# A helical minibinder against an Oscillatoriales WD40 repeat protein

The binder covers a largely nonpolar helical patch and the edge of the neighbouring strands on its target, a WD40 repeat domain-containing protein from Oscillatoriales. The binder's first helix lies along the target's helices, while its second also reaches the strands. Binding is never measured here: all structures and outcomes are computed predictions.

Target sequence: MQTIEAHSGWVLSVSFSPNGKSLASGGEDSTVKLWNLETTEAQILNGHLDIVISVSFSPDGKILASASNDRTVKLWKVADGTLLQTLEGHSGWVNSISFSPDGKTLASASEDNTLKLWNLDLDLDDLIRLGCDWLTNYLATHPEEEEIRKICQHG

Starting binder: QPKTLAELLKELANILKELFEFREKEEEAEEEGEEDEELEKEFSKLRSRFNITTQEIEEAEKANQ

Residues numbered up to 65 below belong to the binder, and all higher numbers to the target. Each round modifies the running best, initially the starting design.

## Round 1: L16Y + F20M + F43L + E58M

On the binder's first helix, Leu16 sits against the target's Ile128, Gly131, Cys132 and Leu135, and Phe20 against Ile151. On the second, Phe43 meets Asp123, Leu124 and Leu127, and Glu58 meets Trp134.

Predicted affinity falls sharply, and the variant is dropped. No reliable pose emerges. Tyrosine may be too large for the enclosed site at 16, though any of the four substitutions could contribute.

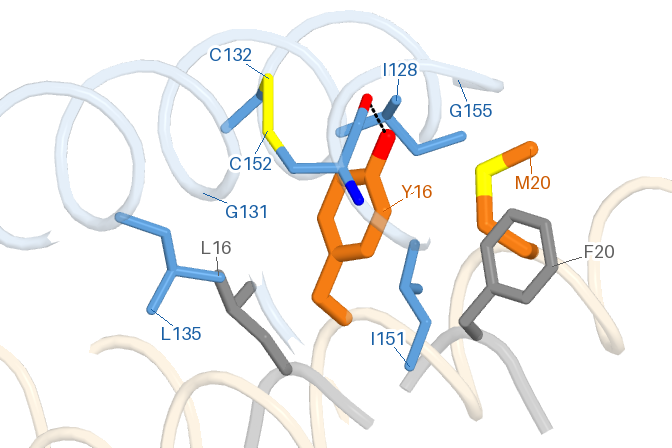
L16Y and F20M near the target's Ile128, Leu135 and Ile151, with old side chains gray, new ones orange and target residues blue. In every panel, a dashed line is a polar contact in that particular model; the description keeps to bonds found in a majority of the models.

## Round 2: F50H + I52V

In the second helix, Phe50 covers Leu127, Leu130 and Gly131, while Ile52 touches the target's loop at Glu88 and Gly89.

Predicted binding is about the same, and neither substitution is kept. His50 retains only Leu127 but hydrogen-bonds to its backbone, perhaps offsetting the lost packing. Val52 touches Gly89 and Trp118.

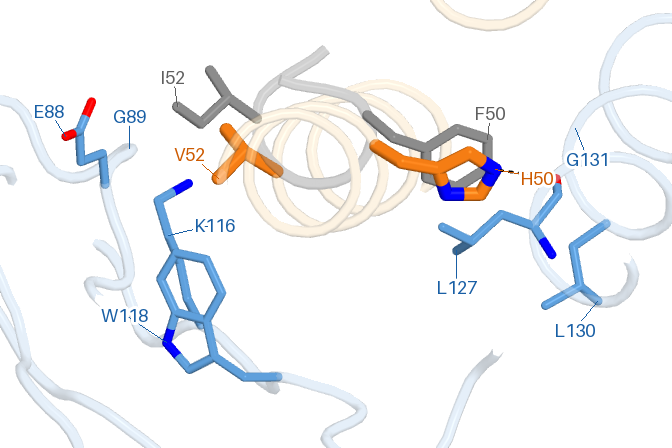
F50H and I52V with the target's Gly89, Trp118 and Leu127.

## Round 3: K10Y + L12Y + F43Y + E61K

Lys10 forms a salt bridge with Glu145, and Leu12 rests on Trp134 and Leu135. Phe43 lies over Asp123, Leu124 and Leu127, and Glu61 grazes Trp134.

The variant scores far below the running best and cannot be placed with confidence. Losing the salt bridge or pushing tyrosine hydroxyls into nonpolar sites could be responsible.

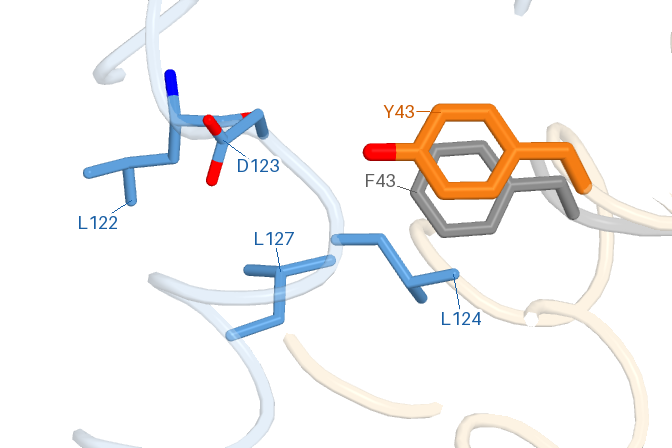
F43Y beside the target's Asp123, Leu124 and Leu127.

## Round 4: F22V + S44Y

Phe22 touches the target's helical Leu124, and Ser44 its strand residue Gln85.

Predicted affinity holds level, so the starting design stays. Val22 still reaches Leu124, suggesting that a ring is unnecessary there, and Tyr44 only brushes Leu84 and Gln85.

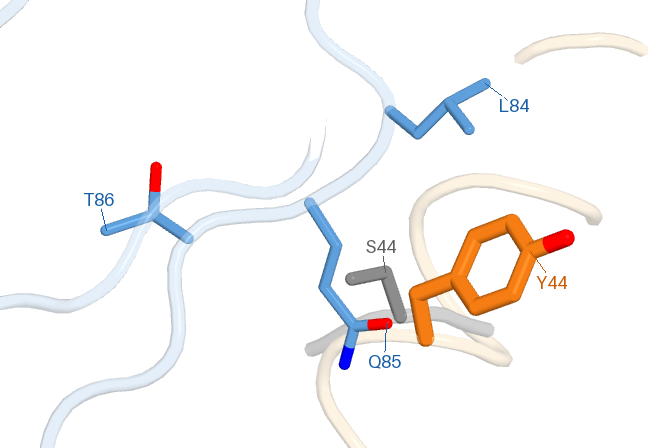
S44Y beside the target's Leu84, Gln85 and Thr86.

## Round 5: I52T + Q55M

Ile52 lies on Glu88 and Gly89, and Gln55 leans on Lys116 in a target strand.

The pair scores about level with the running best and is not retained. Thr52 nearly loses the loop, while Met55 reaches both Lys116 and Trp118, so a small loss and gain may cancel.

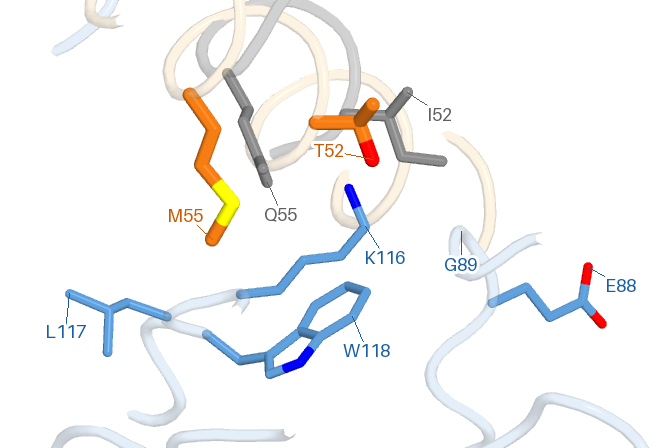
Q55M and I52T with the target's Glu88, Lys116 and Trp118.

## Round 6: F20Y + S48N

Phe20 contacts Ile151, whereas Ser48 hardly reaches Thr86 and Glu88.

Predicted binding changes little, and the running best stands. Tyr20 preserves the ring's contact with Ile151. Asn48 adds a hydrogen bond to the Glu88 backbone, which may merely replace one with water.

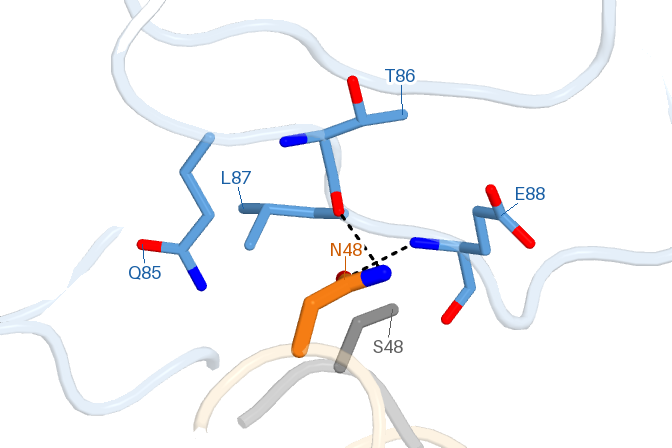
S48N near the target's Thr86, Leu87 and Glu88.

## Round 7: K17R + L19A + R47V + I52M

Lys17 pairs with Glu145 and touches Glu147 and Ile148. Leu19 covers Leu124, Leu127 and Ile128. Arg47 touches Leu127 and hydrogen-bonds to the Leu122 backbone, and Ile52 meets Glu88 and Gly89.

Predicted affinity is essentially unchanged, and nothing carries forward. Arg17 pairs with Glu147 instead, Ala19 keeps only Ile128, Val47 makes little contact, and Met52 stays on Glu88. New hydrogen bonds from Ser44 and Ser48 to the target's strand backbone may compensate for the losses.

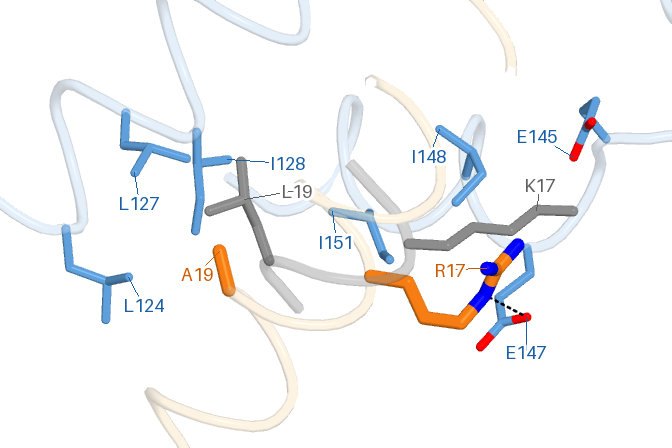
K17R and L19A with the target's Leu124, Ile128, Glu145 and Glu147.

## Round 8: Q55L + I57P

Late in the second helix, Gln55 contacts Lys116 and Ile57 contacts Trp134.

The substitutions are predicted to impair binding severely and are discarded. The pose becomes uncertain. Proline is the likelier cause, since it lacks the backbone NH needed for a helical hydrogen bond.

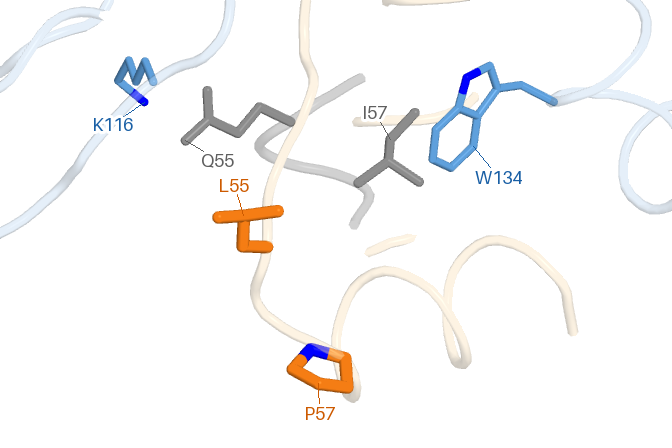
Q55L and I57P laid onto the starting design's pose, near the target's Lys116 and Trp134.

## Round 9: L12Q + L19Q + I52T + E61D

Leu12 lies against Trp134 and Leu135, and Leu19 against Leu124, Leu127 and Ile128. Ile52 meets the Glu88 loop, and Glu61 skims Trp134.

Predicted binding is much weaker, with no dependable pose, so the running best remains. Because I52T is tolerated in round 5, suspicion falls mainly on the glutamines, which bring polar amides to nonpolar surfaces.

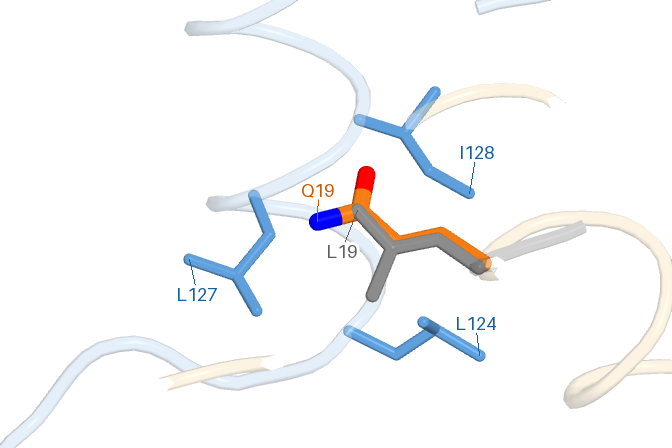
L19Q with the target's Leu124, Leu127 and Ile128.

## Round 10: L9F + F43L

Leu9 touches Leu135 and Tyr138. At the other end of that target helix, Phe43 meets Asp123, Leu124 and Leu127.

Predicted affinity scarcely moves, and the pair is set aside. Phe9 rests on Tyr138 alone, Leu43 just grazes Leu124, and Ser44 gains a hydrogen bond to the Thr86 backbone. F43L alone is therefore unlikely to explain round 1.

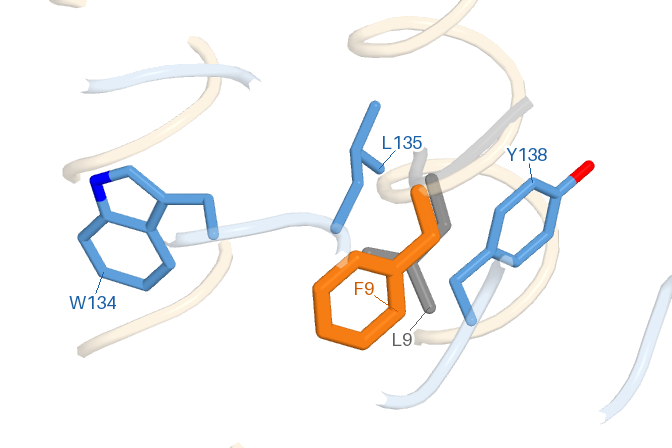
L9F beside the target's Trp134, Leu135 and Tyr138.

## Round 11: L19W + E61K

Leu19 nestles among Leu124, Leu127 and Ile128, while Glu61 sits at the fringe of Trp134.

Predicted affinity is far lower, and the variant, which has no trustworthy pose, is dropped. The bulky indole plausibly holds the helices apart, although the charge reversal, also present in round 3, cannot be excluded.

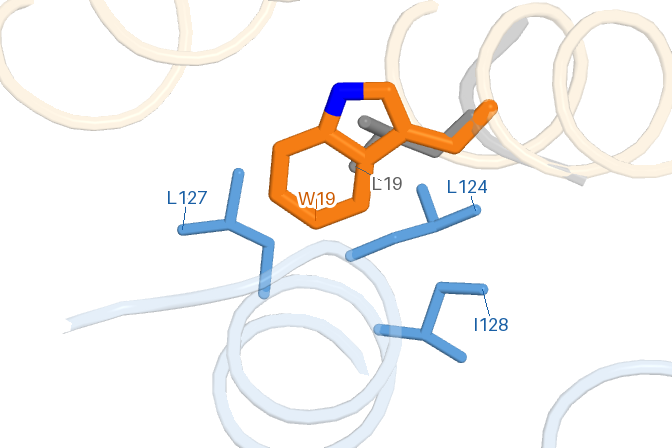
L19W laid onto the starting design's pose, among the target's Leu124, Leu127 and Ile128.

## Round 12: S48M + E58D

Ser48 makes marginal contact with Thr86 and Glu88, and Glu58 lies along Trp134.

The variant scores on a par with the running best, which stays. Met48 reaches Leu87 and Glu88, and Glu59 gains a salt bridge to Lys116. The shorter Asp58 nearly loses Trp134, possibly cancelling those gains.

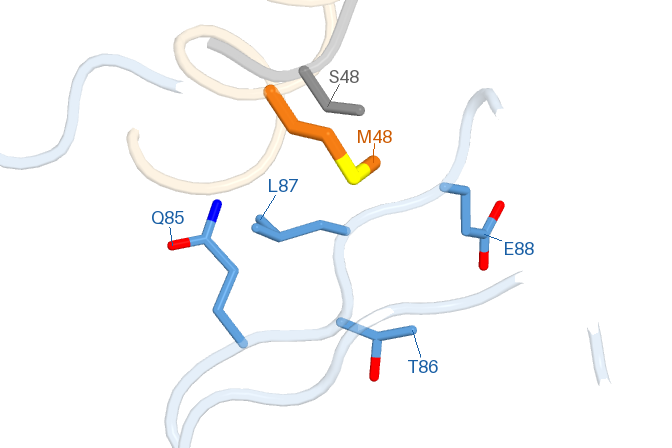
S48M near the target's Thr86, Leu87 and Glu88.

## Round 13: L9F + L16V + L19T + S44Y

Three first-helix leucines change. Leu9 touches Leu135 and Tyr138; Leu16 touches Ile128, Gly131, Cys132 and Leu135; and Leu19 touches Leu124, Leu127 and Ile128. Ser44 meets Gln85.

Predicted affinity rises, and all four substitutions enter the running best. Val16 exchanges Cys132 for Ile148, Thr19 keeps leucine's partners, Phe9 rests on Tyr138, and Tyr44 skims Leu84 and Gln85. Ala13, Lys17 and Phe20 gain packing, although the Lys17 salt bridge, the Arg47 bond to Leu122 and the Phe43 contact with Leu127 disappear.

L9F and S44Y appear earlier in neutral variants, so the smaller residues at 16 and 19 may be letting the helix settle closer. Neither is tested alone.

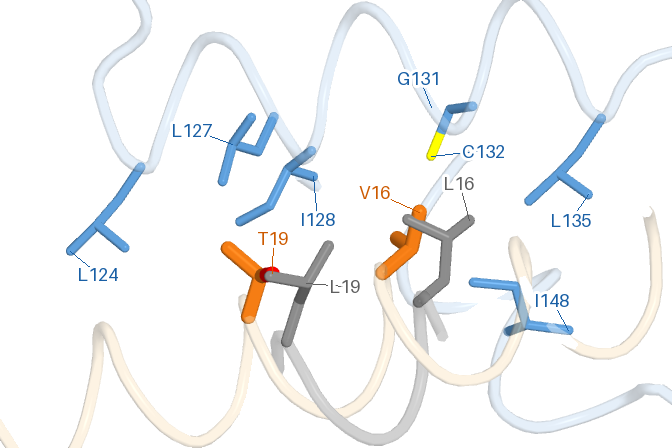
L16V and L19T with the target's Leu124, Ile128, Gly131 and Ile148.

## Round 14: V16M + T19M + F22L + F43Q

Val16 contacts Ile128, Gly131, Leu135 and Ile148. Thr19, Phe22 and Phe43 cluster around Leu124, with Phe43 also touching Asp123.

Predicted binding is weaker, so the round 13 design stays. Met16 trades Leu135 for Cys132, Met19 and Leu22 keep their partners, and Gln43 loses Asp123. Ala13 leaves Leu135, while the Lys17 salt bridge and Arg47 hydrogen bond return. This partial reversal of round 13 suggests that longer side chains lift the helix again.

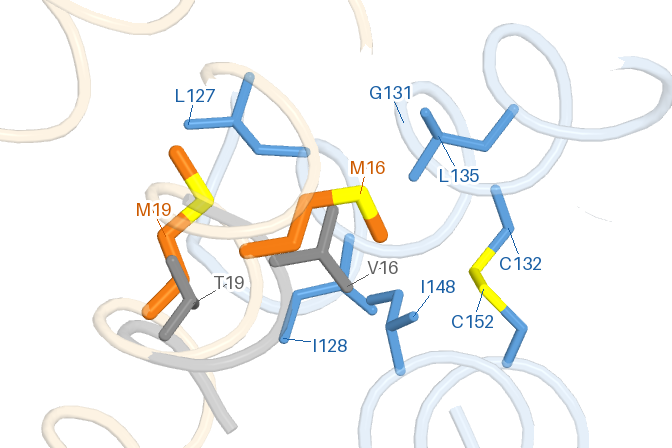
V16M and T19M with the target's Leu127, Ile128, Cys132 and Ile148.

## Round 15: F22L + E26M + N51K + Q55M

Phe22 touches Leu124, which Glu26 barely reaches. Asn51 and Gln55 rest on Trp118 and Lys116 and hydrogen-bond to the backbones of Asn119 and Leu117, respectively.

Predicted affinity is similar, and the set is not adopted. Leu22 and Met26 both contact Leu124, and Lys51 keeps asparagine's interactions. Met55 swaps its hydrogen bond for contact with Trp118, so the exchanges seem roughly even.

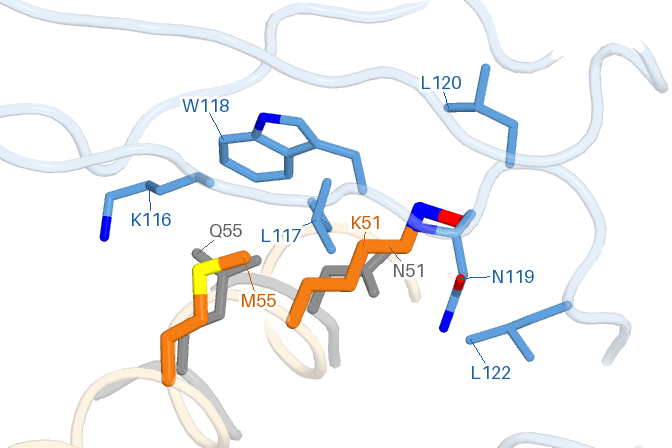
Q55M and N51K beside the target's Lys116, Trp118 and Asn119.

## Round 16: R23I + Y44F

Arg23 lies across Leu124 and Ile128 and forms a salt bridge with Asp125. Tyr44 lightly touches Leu84 and Gln85.

Predicted binding holds steady, leaving the running best in place. Ile23 retains only Leu124, and Val16 and Phe20 lose Ile128. Phe44 settles onto Leu84 and Gln85 with a backbone hydrogen bond to the latter, which may make up the difference.

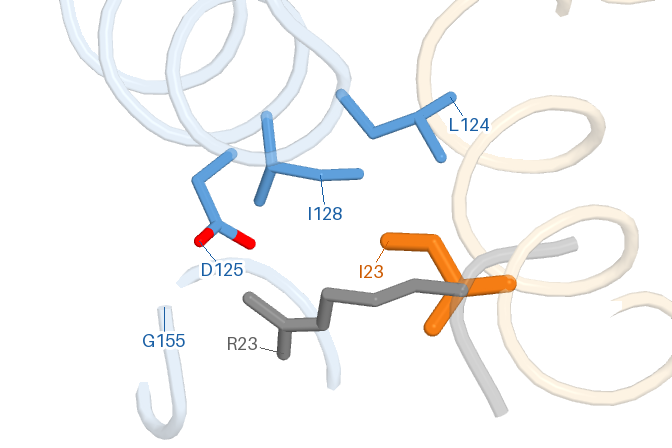
R23I near the target's Leu124, Asp125 and Ile128.

## Round 17: F20Y + S48G + I52T + Q55M

Phe20 spans Ile128 and Ile151. Along the target's strands, Ser48 meets Gln85, Ile52 meets Trp118, and Gln55 meets Lys116 and the Leu117 backbone.

The variant scores alongside the running best and is not kept. Tyr20 holds both isoleucines, Gly48 nearly loses Gln85, Thr52 hydrogen-bonds to the Glu88 backbone, and Met55 covers Lys116 and Trp118. The strand-facing positions again look permissive.

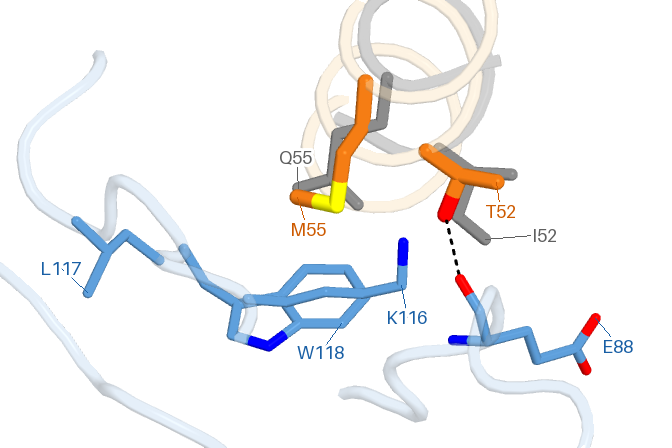
Q55M and I52T with the target's Glu88, Lys116, Leu117 and Trp118.

## Round 18: L12F + K17R

Leu12 sits on Trp134 and Leu135, and Lys17 stretches over Glu147, Ile148 and Ile151.

Predicted affinity falls, and both substitutions are discarded. Phe12 adds Gly131, but Arg17 loses Ile148, Val16 loses Ile128 and Thr19 loses Leu124. The larger ring may prop the helix away from the target. K17R is tolerated in round 7, though on a different background.

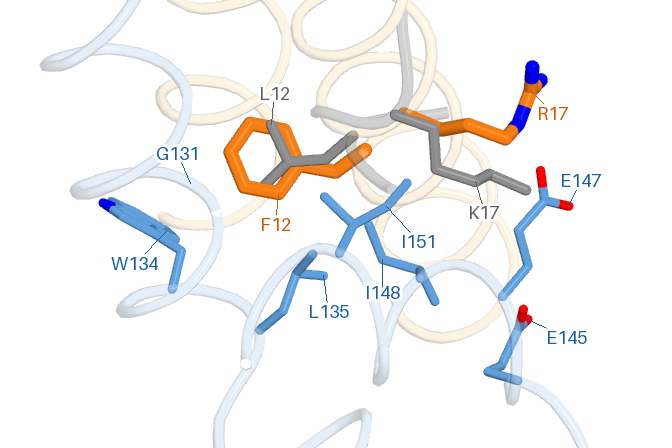
K17R and L12F with the target's Trp134, Leu135, Glu147 and Ile151.

## Round 19: A6E + N51L

Ala6, early in the first helix, only grazes Tyr138. Asn51 rests on Trp118 and hydrogen-bonds to the Asn119 backbone.

The pair is predicted to improve binding and joins the running best. The longer Glu6 reaches His142 in a target loop and hydrogen-bonds to it. Leu51 gives up its hydrogen bond but offers Trp118 a nonpolar surface. Either substitution could account for the gain.

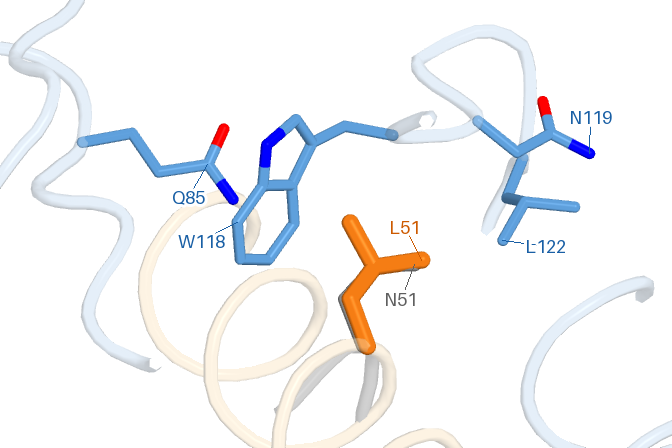
N51L beside the target's Trp118, Asn119 and Leu122.

## The final design: A6E + L9F + L16V + L19T + S44Y + N51L

The overall best combines rounds 13 and 19. Its predicted affinity is far higher than the starting design's, and its interface is modelled with confidence.

Final binder: QPKTLEELFKELANIVKETFEFREKEEEAEEEGEEDEELEKEFYKLRSRFLITTQEIEEAEKANQ

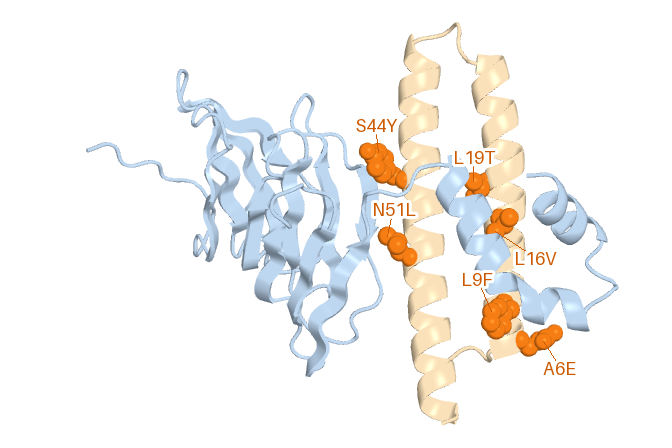
The final complex, with the target pale blue, the binder pale orange and side chains that differ from the start as orange spheres.

## What this target wants from a binder

The predictions favor a compact, mostly nonpolar first-helix face against the target's helix from Leu124 to Tyr138. Binder residues Leu12, Ala13, Val16 and Thr19 form its centre, flanked by rings at 9 and 20. On the second helix, Phe50 covers Leu127 and Gly131, while Thr54, Ile57 and Glu58 surround Trp134.

At the edges, the favored design combines a hydrogen-bonding glutamate at 6, facing His142, with a leucine at 51, facing Trp118. Positions 22, 44, 48, 52 and 55 accept varied side chains, and extra contacts there bring no clear predicted gain.

The predictions argue against aromatic residues or glutamine at 12, long or bulky side chains at 16 and 19, and proline within the second helix. Replacing Glu61 also warrants caution, since every such variant scores far below the running best. All of these preferences are inferred from substitutions made in combination.